We start with a minibinder of 91 residues, modelled with the face of its β-sheet against a nucleoside phosphorylase domain-containing protein.

The target's sequence was: MTASPARPGSAPLLVACALGIEHLALRTGDKGGASGPMTVLRTGMGPRAAERAVAKALGTPPLDEAAVVATGFCAGLAPGMHPGDLVVADETRHDGGATPCVGTALLVEELVRALPRRTVHTGPLTGSDHVVRGHERGDLLATGAIAVDMESAVTLRTAVTAGPRPVAAVRVVVDAPQHELVRIGTVRGGISAFRVLRAVLPAFFEWHRSSLLPRR

The starting binder's was: DNSLIIEVGDTFLELNLYGGEVFIYVIHFLDGDFVFFQPMAVPAKSVKDVTVEVEPEYDEDTNELTVEIEVTHGGETKTYKYEVDLDEDDD

Computed backbone of the complex, before any changes:
Amino acid sequence: MTASPARPGSAPLLVACALGIEHLALRTGDKGGASGPMTVLRTGMGPRAAERAVAKALGTPPLDEAAVVATGFCAGLAPGMHPGDLVVADETRHDGGATPCVGTALLVEELVRALPRRTVHTGPLTGSDHVVRGHERGDLLATGAIAVDMESAVTLRTAVTAGPRPVAAVRVVVDAPQHELVRIGTVRGGISAFRVLRAVLPAFFEWHRSSLLPRR
Amino acid sequence: DNSLIIEVGDTFLELNLYGGEVFIYVIHFLDGDFVFFQPMAVPAKSVKDVTVEVEPEYDEDTNELTVEIEVTHGGETKTYKYEVDLDEDDD
Repeated sequence: MTASPARPGSAPLLVACALGIEHLALRTGDKGGASGPMTVLRTGMGPRAAERAVAKALGTPPLDEAAVVATGFCAGLAPGMHPGDLVVADETRHDGGATPCVGTALLVEELVRALPRRTVHTGPLTGSDHVVRGHERGDLLATGAIAVDMESAVTLRTAVTAGPRPVAAVRVVVDAPQHELVRIGTVRGGISAFRVLRAVLPAFFEWHRSSLLPRR
Repeated sequence: DNSLIIEVGDTFLELNLYGGEVFIYVIHFLDGDFVFFQPMAVPAKSVKDVTVEVEPEYDEDTNELTVEIEVTHGGETKTYKYEVDLDEDDD
């Protein structure tokens, strides 16, 4: 067993995902030898499930002090995105507002290190209460958002409402304008996205470690 | 209640009820590798109203995977057959 030493006295890290397949990717994923107080939470599909699960988790020690990363799959909105690309949110957007993310530059650096053959995009990540299809993507892209999913925005909004803490969102594209998930050819895209999601945890650990260093 | 997750051998099956549909995710692993992923959806009010049978078949000589999926809901069964050429890895 080659587990890295745990960091004593660390506040915990909550990694929130929606689907069992996302949870499976993270649970079986490479931690880069790191260890520490990390919980991977499967919230269930949709913004209401995300809100309930995140609020419940953050309402109870030891997770009440946790830093939060929202992760999983997303749809890319821009034509230059394809399955297996990474999205590091500058902010997540919900109805009536936005939640700023922290540590995005570090996350990009660490993701490039872990996944040097993958493209990392940064920009606004918008929320939706439904699966976004067809012309709806163009409308969302016109707002400046680069990706959409059903849980990140509500996860991060719920997290900051529960108290001040570092928050970030990192998603893996499974669906893009030229690579629709529901067609027969999506098997390769889904395989790529799953493999990428299995590899993200070392970046989250470094982001979390950085968030624990003394600062204001 | 809104989710059902079944792992049998190297097959992972997930059903999620959302918005009047059951979303079905069929995943298959070969030697620890994620080699098959197929999302599907059917109208239903409960994950219990949907039965999914998954039959993967791997041919070592051609390195090809065939996955047959039977979905039963509303008293009807539909069969879907997918052929995956594992030599076309984008990584």

Binder E14 hydrogen-bonded to the backbone of target G20 and I21, and binder Y18 to the backbone of target D129. Around them, binder F12, F23, Y25, I27, F29, F34 and F37 covered a largely nonpolar stretch of the target's helices and loops. Every verdict on binding here, like every structure, was computed rather than measured.

The first step was E14→I, and predicted binding worsened sharply. The glutamate had rested against target L19 and G20 while making its hydrogen bonds. Isoleucine's side chain cannot make such bonds, which may be why the variant could not be placed reliably on the target. The start remained the current lead.

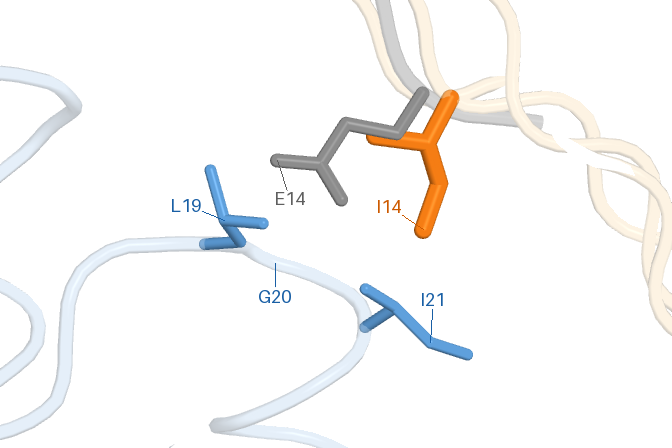
E14→I is shown with the old side chain in gray, the new one in orange, and target L19, G20 and I21 in blue. The close-ups each come from a single predicted structure, whose polar contacts are dashed; the description keeps to bonds found in a majority of the models.

Taken alone, S3→W was predicted to bind about as tightly as the current lead. Serine, on the binder's first strand, had only grazed target R42, whereas tryptophan lay against it. The added contact brought no evident benefit, so serine stayed.

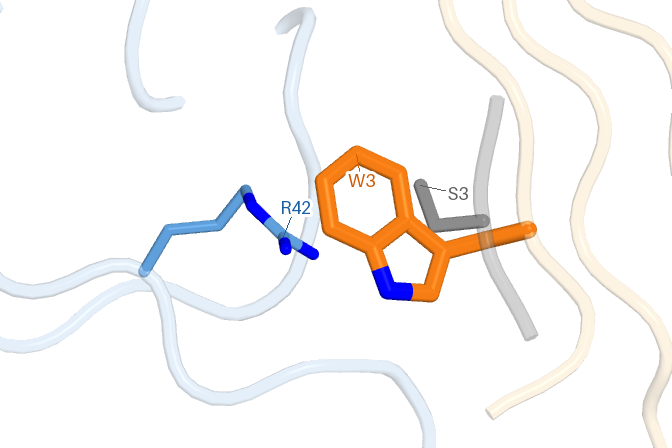
S3→W is shown beside target R42.

The computed call for E14→R was a large loss. In place of the glutamate's hold on target G20 and I21, there was no dependable binding arrangement. Arginine donates hydrogen bonds, and this stretch of backbone probably needed an acceptor.

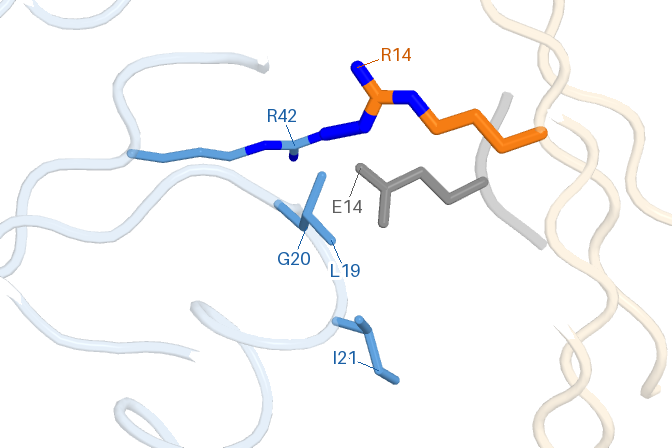
E14→R is shown with target L19, G20, I21 and R42.

The complex with the Y25→R variant was modelled as about as tight as the current lead's. Both side chains leaned on target L19 from the third strand, so arginine's long carbon stem may have stood in for the ring. The change was not kept.

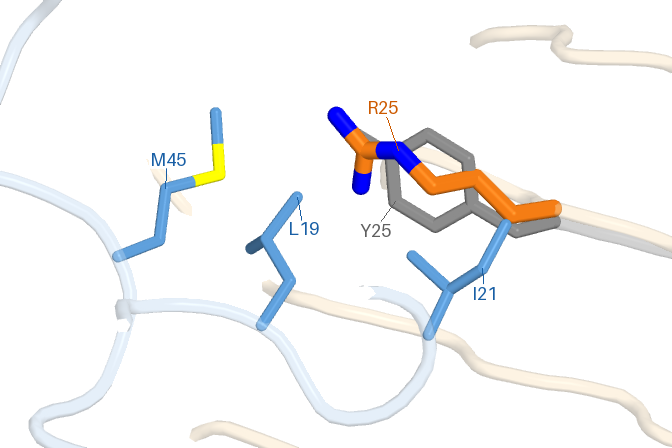
Y25→R is shown with target L19, I21 and M45.

With Y18→V, predicted binding came out weaker than for the current lead. From the second strand, tyrosine had reached M45, G46 and M150 in the target's loops and bonded to the backbone of D129. Valine kept only M45, presumably for want of length and a hydroxyl. Contacts also shifted elsewhere: binder N16 met target M45, for instance, while binder F37 left target I21.

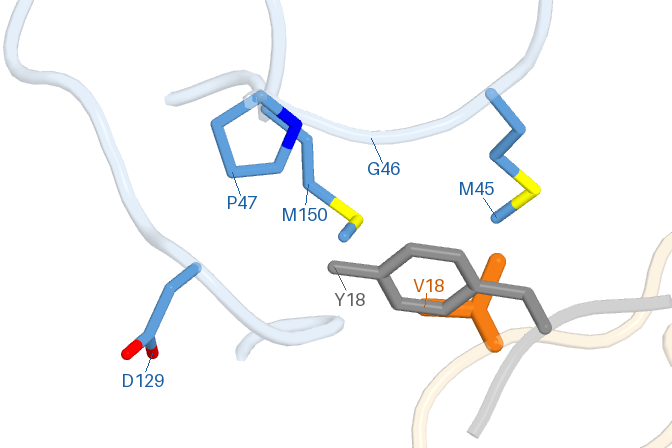
Y18→V is shown with target M45, G46, P47, D129 and M150.

Next came S3→Q, and predicted binding held. Glutamine merely brushed target G20 and R42, much as serine had brushed R42. Since tryptophan had made no difference either, the position seemed to contribute little.

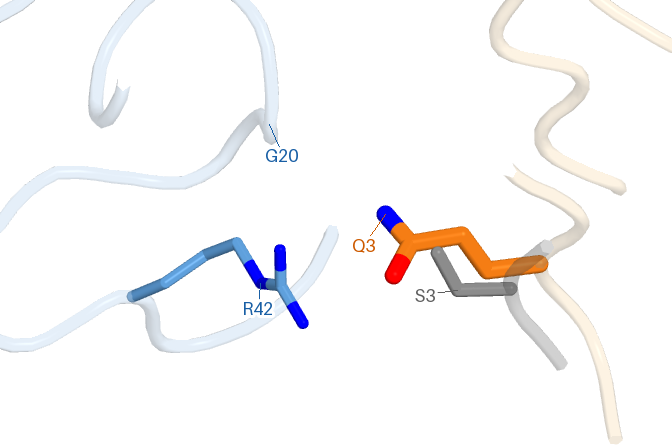
S3→Q is shown near target G20 and R42.

On its own, E14→K was expected to bind far less tightly than the current lead. No trustworthy placement emerged. Lysine reversed the charge and could not accept the glutamate's hydrogen bonds from target G20 and I21, so it probably shared arginine's difficulty.

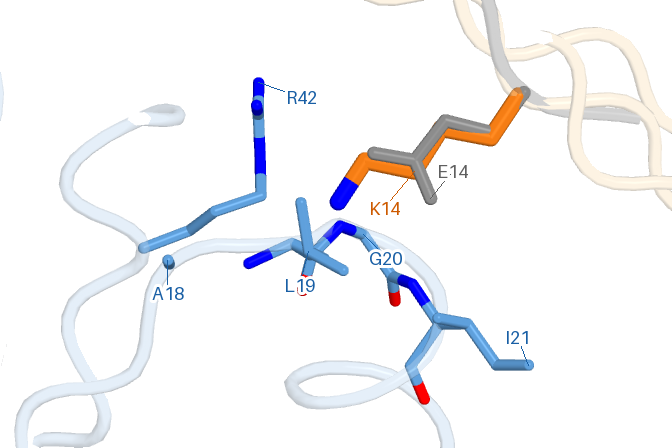
E14→K is shown laid onto the earlier design's pose, with target A18, L19, G20, I21 and R42.

The prediction for E14→H was a large loss, with the binder's position left uncertain. Histidine can accept a hydrogen bond, but its ring apparently could not replace a charged carboxylate that engaged the backbone of both target G20 and I21.

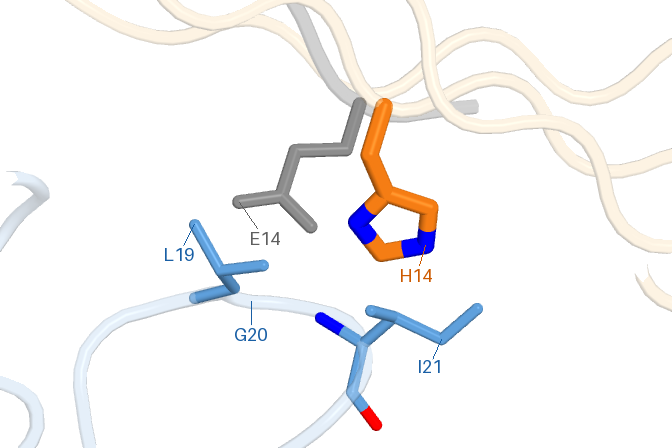
E14→H is shown with target L19, G20 and I21.

The complex with the P39→N variant was predicted to be tighter than the current lead's. Proline, on the fourth strand, had sat against target L181. Asparagine instead hydrogen-bonded to the backbone of target D175 and touched P177, while binder I27 picked up target F194. The new bond may have helped, as may freeing the strand from proline's constraint. This variant became the current lead.

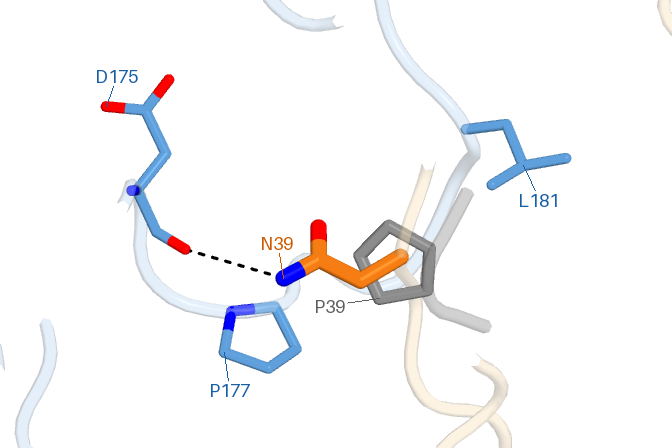
P39→N is shown with target D175, P177 and L181.

With Y18→M, computed binding came out weaker than for that new lead. Methionine retained target M45 but gave up G46, D129 and M150, along with the hydrogen bond. Neither a short nor a long nonpolar side chain had matched tyrosine, suggesting that its ring, its hydroxyl or both mattered.

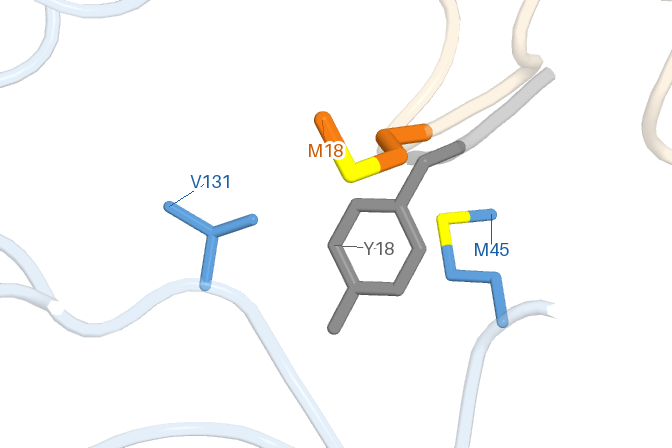
Y18→M is shown with the old binder laid onto the new pose, near target M45 and V131.

The following step was N39→G, and predicted binding worsened. Glycine lost the bond to target D175 and the contact with P177, and only skimmed R183. That suggested asparagine's own side chain had been useful, beyond simply displacing proline, and N39 stayed.

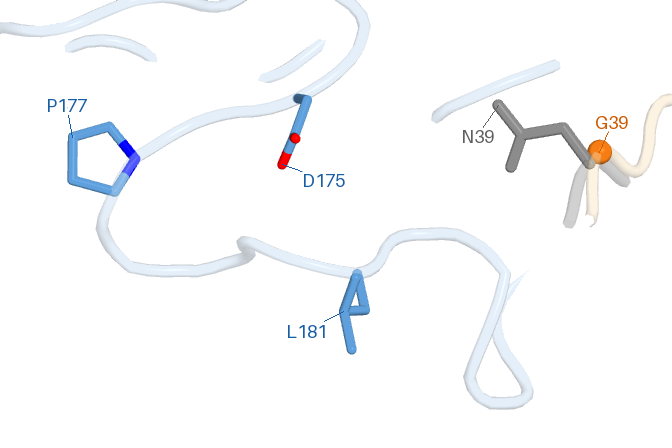
N39→G is shown with target D175, P177 and L181.

Taken by itself, D90→I was modelled to bind about as tightly as the current lead. In the binder's tail, a salt bridge to target R195 gave way to packing against I191 and R195, and binder D91 paired with target R118. The trade may have balanced out, and it was not carried forward.

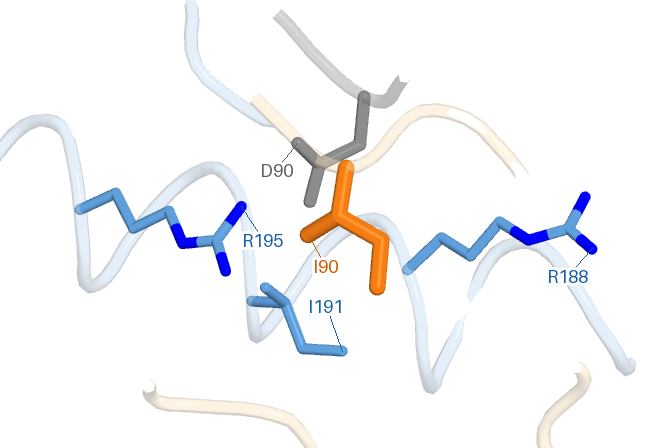
D90→I is shown with target R188, I191 and R195.

The computed verdict on F12→I was no real difference. Phenylalanine, on the second strand, had covered G20, I21 and L24 on a target helix, while isoleucine scarcely reached L24. Binder Y82 and D91 gained contacts with target R183 and R117, respectively, but the contacts did not clearly explain the tolerance. F12 was retained.

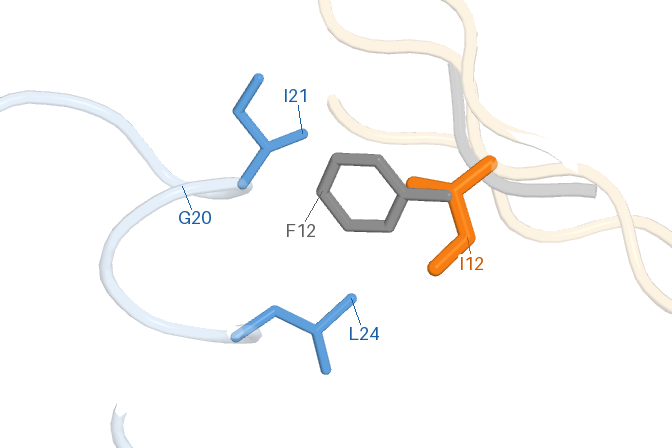
F12→I is shown with target G20, I21 and L24.

The complex with the F34→P variant was computed to be tighter than the current lead's. Proline preserved phenylalanine's contacts with target I191 and F194 and the backbone hydrogen bond to R195, and it also nestled against R195. Nearby, the backbone of binder G32 gained a bond to target R198. Proline often disrupts strands, but here, near the start of the fourth, it may have steadied the backbone against the target helix. It joined N39 in the current lead.

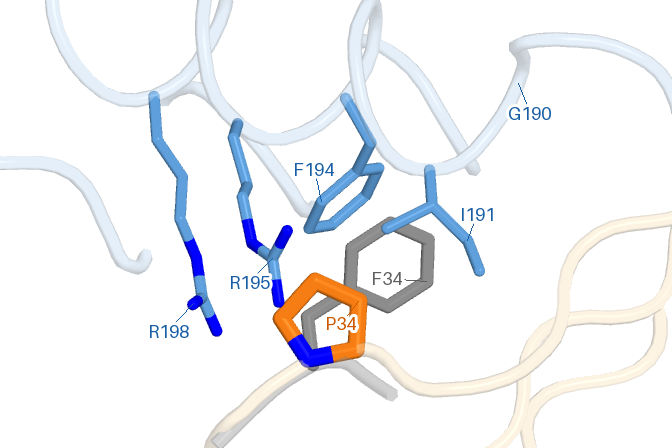
F34→P is shown with target G190, I191, F194, R195 and R198.

With N16→D, predicted binding came out about equal to the current lead's. Both residues made only glancing contact with target L19 and M45 from the second strand, perhaps too little for the added charge to matter. Asparagine stayed.

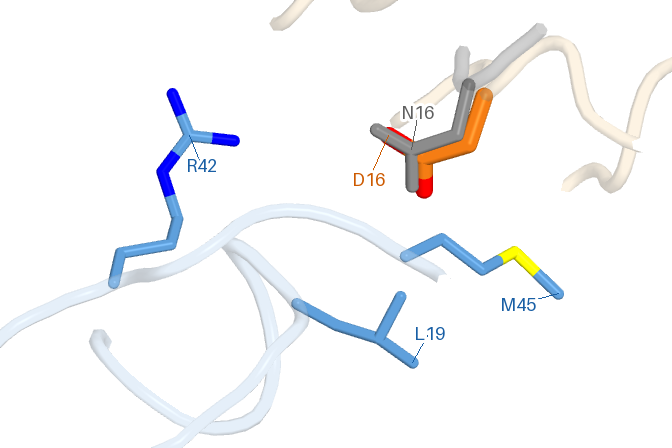
N16→D is shown with target L19, R42 and M45.

Then came E70→K, and predicted binding held. Neither side chain, out on the sixth strand, made lasting contact with the target, which probably explained the indifference to a reversed charge. The change was not adopted.

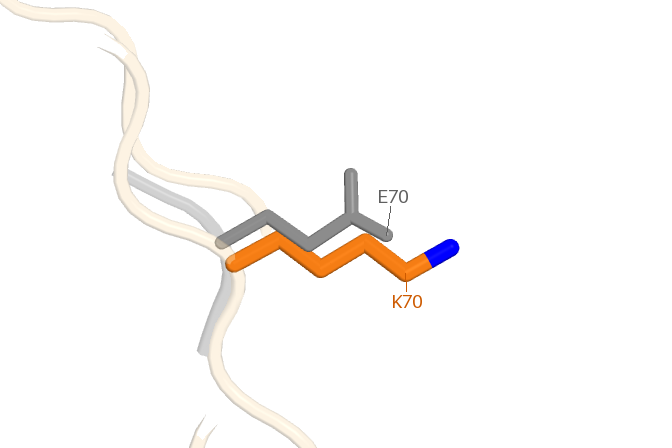
E70→K is shown with no target residue close enough to draw.

The best design overall was therefore F34→P + P39→N. Its interface was modelled with confidence, and it was predicted to bind far better than the start.

Its sequence was: DNSLIIEVGDTFLELNLYGGEVFIYVIHFLDGDPVFFQNMAVPAKSVKDVTVEVEPEYDEDTNELTVEIEVTHGGETKTYKYEVDLDEDDD

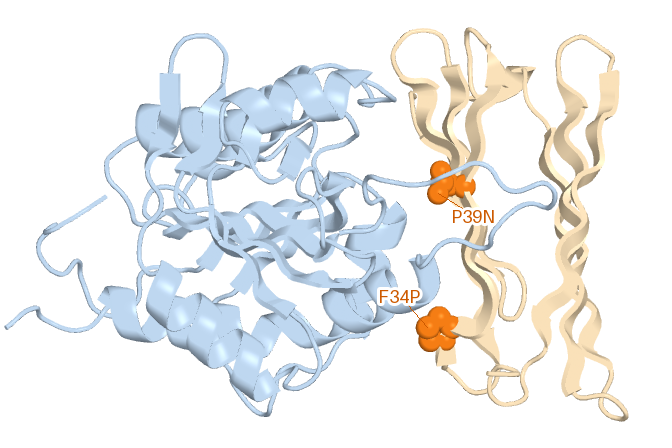
The final complex is shown with the target in pale blue, the binder in pale orange, and the side chains that differ from the start as orange spheres.

So what did this target want? Above all, the predictions favored glutamate at binder position 14, bonded to the backbone of target G20 and I21, followed by tyrosine at 18, reaching the backbone of target D129. They preferred proline to phenylalanine at 34, against the target helix bearing I191, F194 and R195. At 39 they preferred asparagine to proline or glycine, although its bond to target D175 was not among the final model's contacts.

Binder F23, I27, F29 and F37 supplied nonpolar packing, and binder E21 and D33 formed salt bridges with target R133 and R195, respectively, though none of these was varied. The changes tried at binder positions 3, 12, 16, 25, 70 and 90 made little difference. What the predictions argued against was giving up a side chain that bonded to the target's backbone: avoid glycine at 39, valine or methionine at 18, and especially isoleucine, arginine, lysine or histidine at 14.